Problems in editing a minibinder for an NTF2-family protein

The target is a nuclear transport factor 2 family protein from Paracoccaceae.

Target sequence: MTFSFRDAERRLWLEGAEAFRDLLHDDAVMTLAMPGPVMSGDAIHDSIRDLPRWDDVTFRSVREADHIATHVFAYEAEGRRDGQNLYRAACLSVWANGDDGWRLIAHSQLPGDATGERHDA

Starting binder sequence: SEMEFVYRFNQRKWAPKFLSGEIPTDEDYEKFLREFKEELEKSKLSEEEKKRAYEKYKEYASMNMAYLRR

The predicted pose of the binder on its target:
């Protein structure tokens, strides 16, 4: 059975903390558009622990690349929650294959629509 | 340095906003500022370090507000 990076990425968005517990690499790093050090370890789990769930997510402009035991999944996310405007973010995920299967080892998420603007609800 | 204190607080309080897509409110800003001041007063930073940390945190919080609101 072939691992689906799109399905795994979708789980991260829709399932949140549950998916991160299953899929986040112990050495993973995460960057956001805010001042501060690159997030790693418990900081990543803490940042997603209490996030509201997305009702749906769509990945657009997907680009993928492979390198030995590494997969890049780059996309524009469109996240939807009832009663809110569409959330858009430019994202980059890197997956690494190891003894326990594929795990997310890097993620970057930059909120904004295709024009770089955010919209009020 | 006081910058590590500022960075860790900023990351803990604001990363969820960047990830959730929730637009921060003025109440969020004021609440986080009060919490920052409380943690700062309990810290082992010197009074000069506390003063610099407070000003730097306000700068970062303002940048976060501007980014997430446009």
């Amino acid at each position: 059975m072939t691992f689906s990076f799109r399905d795994a990425e979708r789980r991260l968005w829709l399932e949140g903390a549950e998916a991160f517990r299953d899929l986040l690499h112990d050495d993973a790093v995460m960057t956001l558009a805010m001042p501060g050090p690159v997030m790693s370890g418990d900081a990543i789990h803490d940042s997603i622990r209490d996030l509201p769930r997305w009702d749906d997510v769509t990945f657009r402009s997907v680009r993928e690349a492979d390198h030995i035991a590494t997969h890049v999944f780059a996309y524009e996310a469109e996240g939807r929650r009832d009663g809110q405007n569409l959330y858009r973010a430019a994202c980059l995920s890197v997956w690494a294959n190891g003894d326990d299967g594929w795990r997310l080892i890097a993620h970057s998420q930059l909120p904004g629509d295709a024009t770089g603007e955010r919209h009020d609800a | 340095s006081e910058m590590e204190f500022v960075y860790r607080f900023n990351q803990r309080k604001w990363a969820p906003k960047f990830l959730s897509g929730e637009i921060p409110t003025d109440e969020d800003y004021e609440k986080f500022l009060r919490e920052f001041k409380e943690e700062l007063e309990k810290s082992k930073l010197s009074e000069e370090e506390k003063k610099r940390a407070y000003e730097k945190y306000k700068e970062y919080a303002s940048m976060n507000m501007a980014y997430l609101r446009r």

Every structure here is computed, and each change in binding is a prediction model's judgement of the interface, not a measurement.

1. Problem: The first mutant carries A15F. In the starting design, A15 sits on the binder's helix 1 and packs against target loop residues M34 and M39. Could A15F boost the avidity of the binder for the target? Solution: No, it is predicted to reduce binding, and by a large margin. The model no longer places the binder with confidence, so there are no new contacts to read. Phenylalanine is much bulkier than alanine, and the likely problem is a lack of room beside the two methionines. The starting design remains the best design so far.

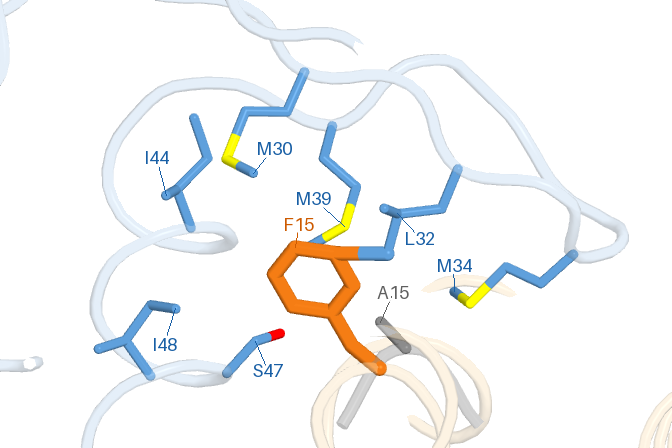
Close-up of A15F, with the old side chain in gray, the new one in orange and target residues, including M34 and M39, in blue. Throughout, dashed lines are the polar contacts of just the one model drawn; the text follows the consensus of the predictions, so the two can differ.

2. Problem: The next mutant carries L19V. L19, also on helix 1, touches target residues M30, L32, S47, L51 and Q109. What does L19V do to the strength of the complex? Solution: It weakens it greatly, by prediction, and the confident pose is lost. Valine is also nonpolar but smaller, so it probably fills this largely greasy site less well. The starting design still stands.

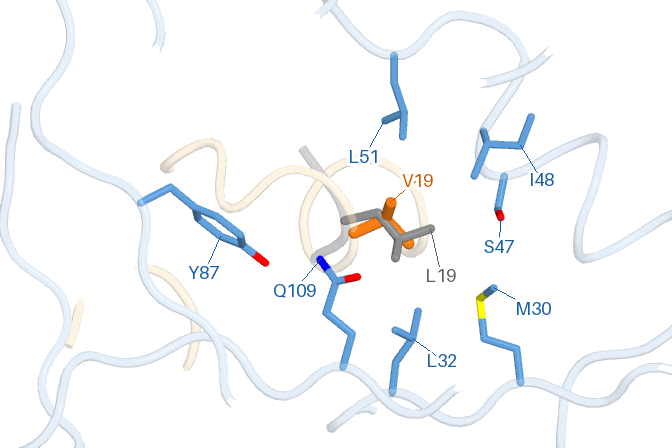
L19V laid onto the earlier design's pose, with target residues including L32, L51 and Q109.

3. Problem: Two edits arrive together on helix 1, P16L and F18Y. P16 packs on target S47. F18 packs on A33, M34 and P111, while its backbone hydrogen-bonds to Y87. Classify the effect of P16L and F18Y on interface affinity: enhancing, neutral, or detrimental? Solution: Enhancing, by prediction, so this mutant becomes the best design so far. L16 now meets D50 and L51 instead of S47. Y18 keeps all of the old contacts and adds L32. Nearby, N10 gains M34 and Y60 gains G36, while Y7 loses G36 and Q11 loses its hydrogen bond to the backbone of P37. Tyrosine keeps the aromatic ring, which may be why it is tolerated, but the two edits cannot be credited separately.

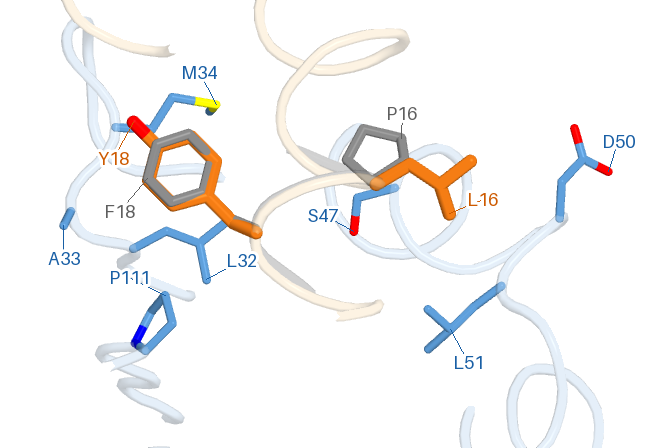
Close-up of P16L and F18Y, with target residues including A33, M34, D50 and L51.

4. Problem: The mutant is Y7D. Y7, on helix 1, packs on target P37. Could Y7D boost the avidity of the binder for the target? Solution: Yes, it is predicted to boost binding, and the edit is carried forward. D7 still touches P37, and no other contact changes. The contacts therefore don't explain the gain; they suggest only that a large aromatic ring is not required here.

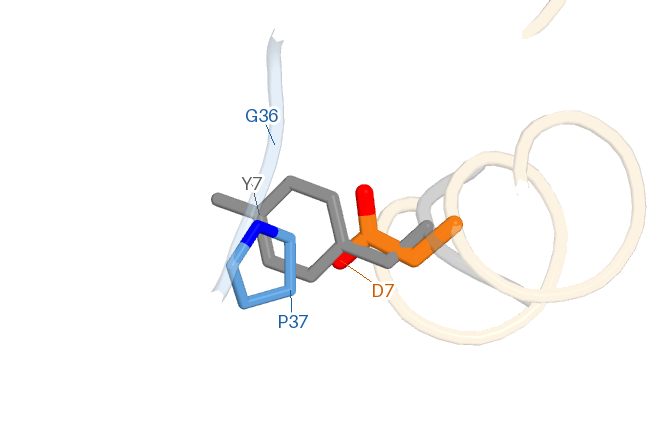
Close-up of Y7D beside target residues G36 and P37.

5. Problem: This mutant combines N10F and S20F. The side chain of N10 hydrogen-bonds to the backbone of target P35 and also packs on M34. S20, further along helix 1, hydrogen-bonds to R81 through its own backbone. What do N10F and S20F do to the strength of the complex? Solution: They weaken it greatly, by prediction, and leave no confident pose. Phenylalanine cannot replace asparagine's side-chain hydrogen bond, and it is far larger than serine. Either change could be to blame, and the pair doesn't say which. The best design so far is unchanged.

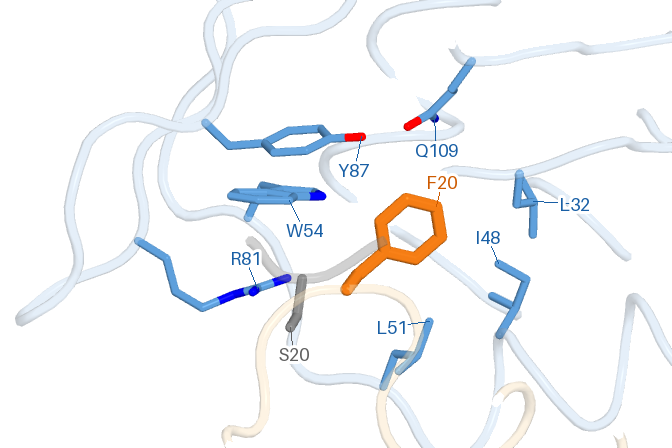
Close-up of S20F, with target residues including L51, W54 and R81.

6. Problem: The edits are L16P, which restores the starting residue, and K17Y. L16 packs on target D50 and L51; K17 has no steady target contact. Classify the effect of L16P and K17Y on interface affinity: enhancing, neutral, or detrimental? Solution: Enhancing, by prediction, and both edits are kept. P16 returns to S47, while Y17 still has no steady contact. L19 gains a backbone hydrogen bond to Q109, and Y18 gives up P111. The new hydrogen bond may help, but which edit matters is unresolved.

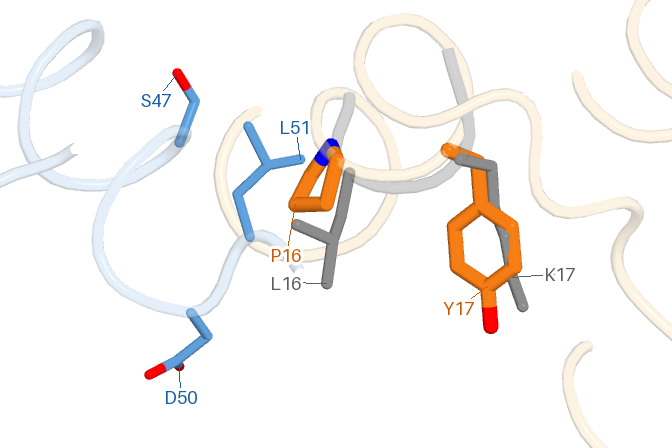
Close-up of L16P and K17Y, with target residues S47, D50 and L51.

7. Problem: Position 15 returns with A15E. A15 still packs on target M34 and M39. Could A15E boost the avidity of the binder for the target? Solution: No, it is predicted to reduce binding, again by a large margin. The pose shifts. E15 hydrogen-bonds to the backbone of A33 and packs on A33 and M34, but no longer on M39. Q11 reaches L32 and S47 but leaves M34, and R12 forms a salt bridge with D50, while N10 loses both M34 and P35. The likely reason is that a larger, charged side chain suits this methionine-lined spot poorly. The best design so far stays in place.

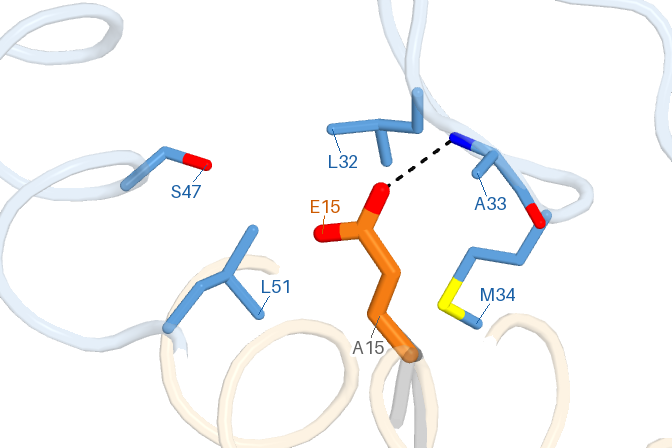
A15E with the old binder laid onto the new pose, and target residues including A33 and M34.

8. Problem: The mutant joins L19Q and S20I. L19 packs on target L32, S47 and L51, with its backbone hydrogen-bonded to Q109. S20 packs on P52, with its backbone bonded to R81. What do L19Q and S20I do to the strength of the complex? Solution: They weaken it greatly, by prediction, with no confident pose left. Glutamine puts a polar group where leucine met nonpolar neighbors, a plausible cause, though S20I may share the blame. Neither edit is kept.

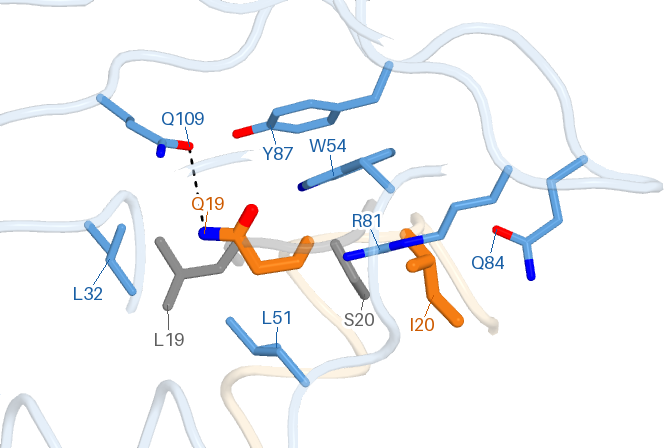
Close-up of L19Q and S20I, with target residues including L32, L51, R81 and Q109.

9. Problem: S20Y comes with Y60K. S20 has the contacts just described. Y60, on the binder's helix 3, packs on target P35 and G36. Classify the effect of S20Y and Y60K on interface affinity: enhancing, neutral, or detrimental? Solution: Detrimental, and heavily so, by prediction. Y20 keeps S20's contacts and adds packing on W54 and R81, but K60 keeps only P35 and loses G36. N10 also loses M34, and N64 loses P35. Trading an aromatic ring for a charged chain beside P35 and G36 may hurt, though S20Y could matter as much. The best design so far holds.

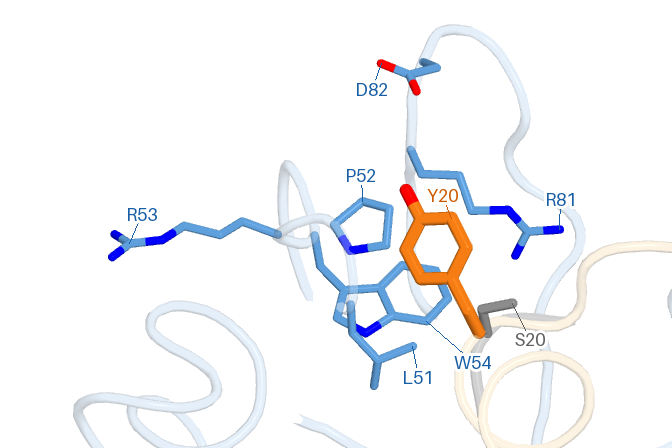
Close-up of S20Y, with target residues including P52, W54 and R81.

10. Problem: The mutant is M63F. M63, on helix 3, packs on target P35. Could M63F boost the avidity of the binder for the target? Solution: No, it is predicted to reduce binding. F63 still packs on P35, but neighboring N64 no longer does. The bulkier ring may crowd N64 away. The edit is dropped.

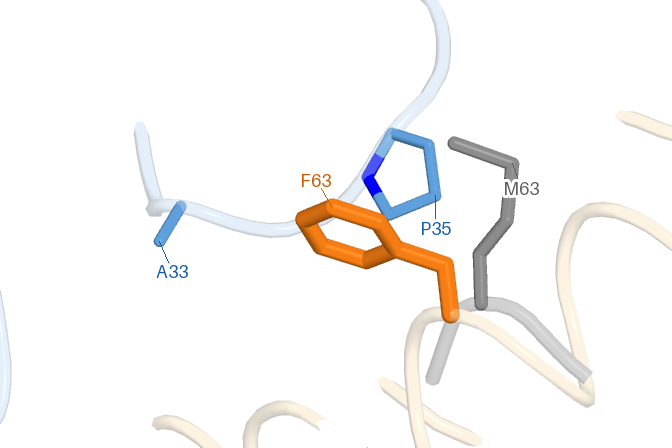
Close-up of M63F, with target residues A33 and P35.

11. Problem: The mutant is R8Y. R8, on helix 1, packs on target A43 and forms a salt bridge with D46. What does R8Y do to the strength of the complex? Solution: It strengthens it, by prediction, and becomes part of the best design so far. Y8 has no steady target contact, but R12 takes over both A43 and the salt bridge with D46. N10 loses M34. One positive charge appears to be enough for D46, which would explain why R8 is dispensable, though not why predicted binding improves.

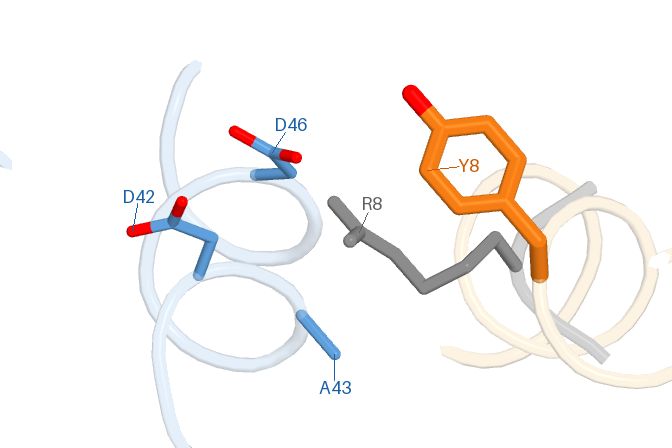
Close-up of R8Y, with target residues D42, A43 and D46.

12. Problem: N10T is paired with E22L. N10's side chain hydrogen-bonds to the backbone of target P35; E22, in a loop, makes only marginal contact with P52 and R81. Classify the effect of N10T and E22L on interface affinity: enhancing, neutral, or detrimental? Solution: Detrimental, by prediction. T10 packs on M34 but loses the bond to P35. L22 packs on P52, Y18 regains P111, and Y60 loses G36. The lost hydrogen bond is a likely cost, but the edits are not separated. Neither is kept.

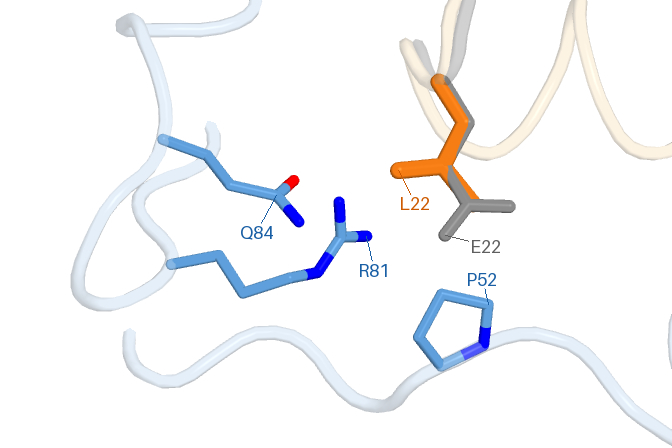
Close-up of E22L, with target residues P52, R81 and Q84.

13. Problem: N10S is paired with Y67H. N10 makes the same bond to P35. Y67, on helix 3, packs on target A33 and P111, and its side chain hydrogen-bonds to the backbone of P111. Could N10S and Y67H boost the avidity of the binder for the target? Solution: No, together they are predicted to reduce binding. S10 has no steady contact. H67 bonds to the backbone of A33 instead, Y18 does likewise, and R70 loses its bond to the backbone of P111. Two polar links to P111 are gone, which may matter alongside the loss at P35. The best design so far is unchanged.

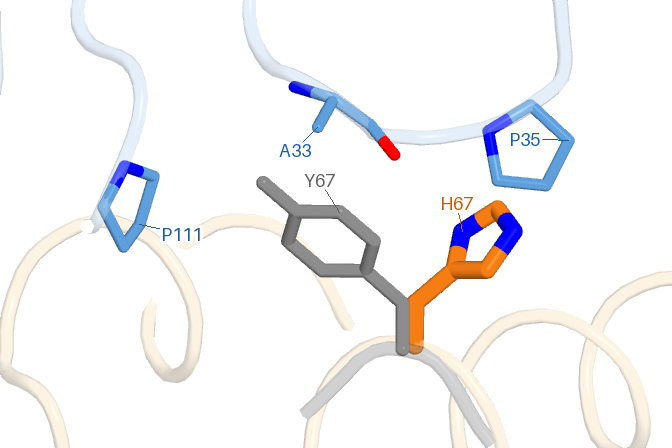
Close-up of Y67H, with target residues A33, P35 and P111.

14. Problem: The mutant is R12H. R12 packs on target A43 and D46 and forms the salt bridge with D46. What does R12H do to the strength of the complex? Solution: It weakens it, by prediction. H12 keeps contact with D46 through a hydrogen bond but loses A43 and the salt bridge, while L19 gains S47. Histidine is shorter and less reliably charged than arginine, so it probably answers the acidic D46 less well. R12 stays.

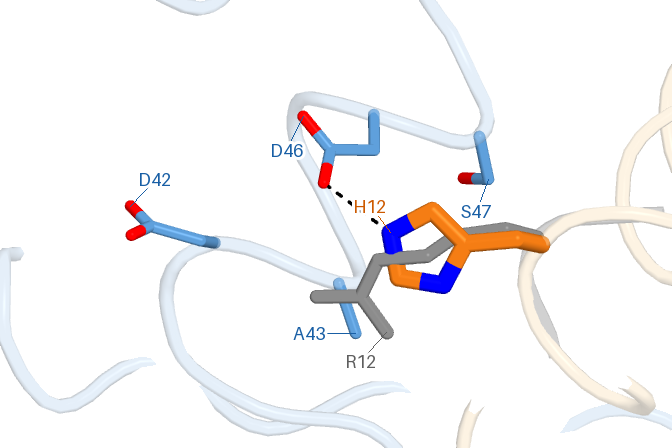
Close-up of R12H, with target residues including A43 and D46.

15. Problem: The mutant is L19Y. L19 packs on target M30, L32 and L51, and its backbone bonds to Q109. Classify the effect of L19Y on interface affinity: enhancing, neutral, or detrimental? Solution: Detrimental by a large margin, by prediction, with no confident pose. Tyrosine is larger than leucine and carries a polar hydroxyl, so it probably fits poorly among these residues. L19 stays.

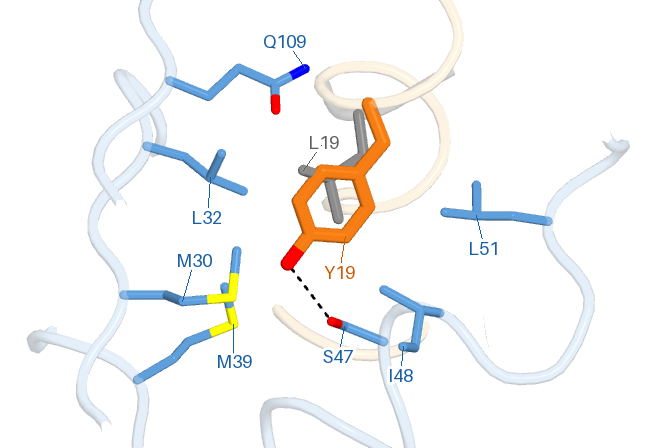
Close-up of L19Y, with target residues including M30, L32, L51 and Q109.

16. Problem: D7N is paired with G21L. D7 packs on target P37; G21, in a loop, only grazes R81 and Y87. Could D7N and G21L boost the avidity of the binder for the target? Solution: No, the pair is predicted to reduce binding, by a large margin. N7 still packs on P37, and L21 packs on Y87 and P111, but Y18 loses L32. The added bulk at position 21 may disturb its surroundings, while D7N removes a negative charge; the pair leaves the cause open. Neither edit is kept.

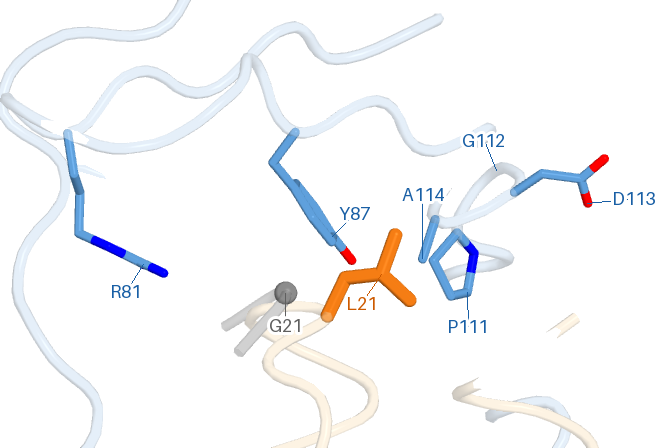
Close-up of G21L, with target residues including R81, Y87 and P111.

The overall best is therefore the mutant from problem 11, which differs from the start by Y7D, R8Y, K17Y and F18Y. Its predicted binding is far better than that of the starting design.

Final binder sequence: SEMEFVDYFNQRKWAPYYLSGEIPTDEDYEKFLREFKEELEKSKLSEEEKKRAYEKYKEYASMNMAYLRR

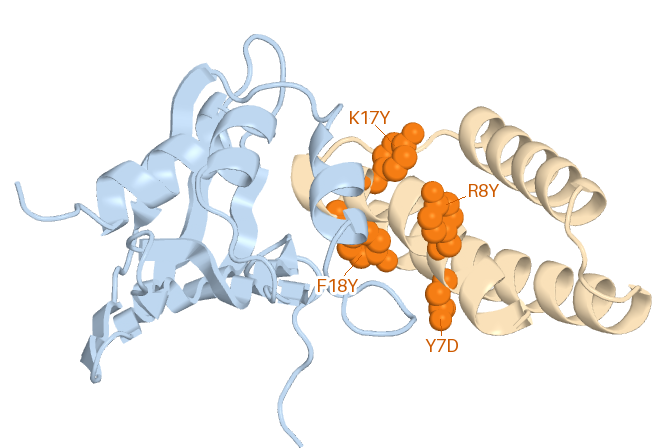
The whole final complex, with the target in pale blue, the binder in pale orange and the side chains that differ from the start as orange spheres.

What does this target want from a binder? The predictions favor a helix 1 that carries most of the interface. Position 19 wants leucine: smaller V19 and larger Y19 each score far worse alone, and polar Q19 does so in a pair. Position 15 wants a small side chain beside M34 and M39, since both F15 and E15 fare far worse. Position 12 wants arginine to pair with acidic D46, and position 18 accepts an aromatic residue. Asparagine at 10 and serine at 20 look worth keeping, but every edit there came with another, so that advice is tentative. At 7 and 8, D7 and Y8 are favored for reasons the contacts leave unclear. On helix 3, M63 is favored over phenylalanine, while keeping Y60 and Y67 is a reasonable but unisolated choice. Above all, avoid judging an edit by added contacts alone: Y20 and L21 both gain them in mutants predicted to bind far worse.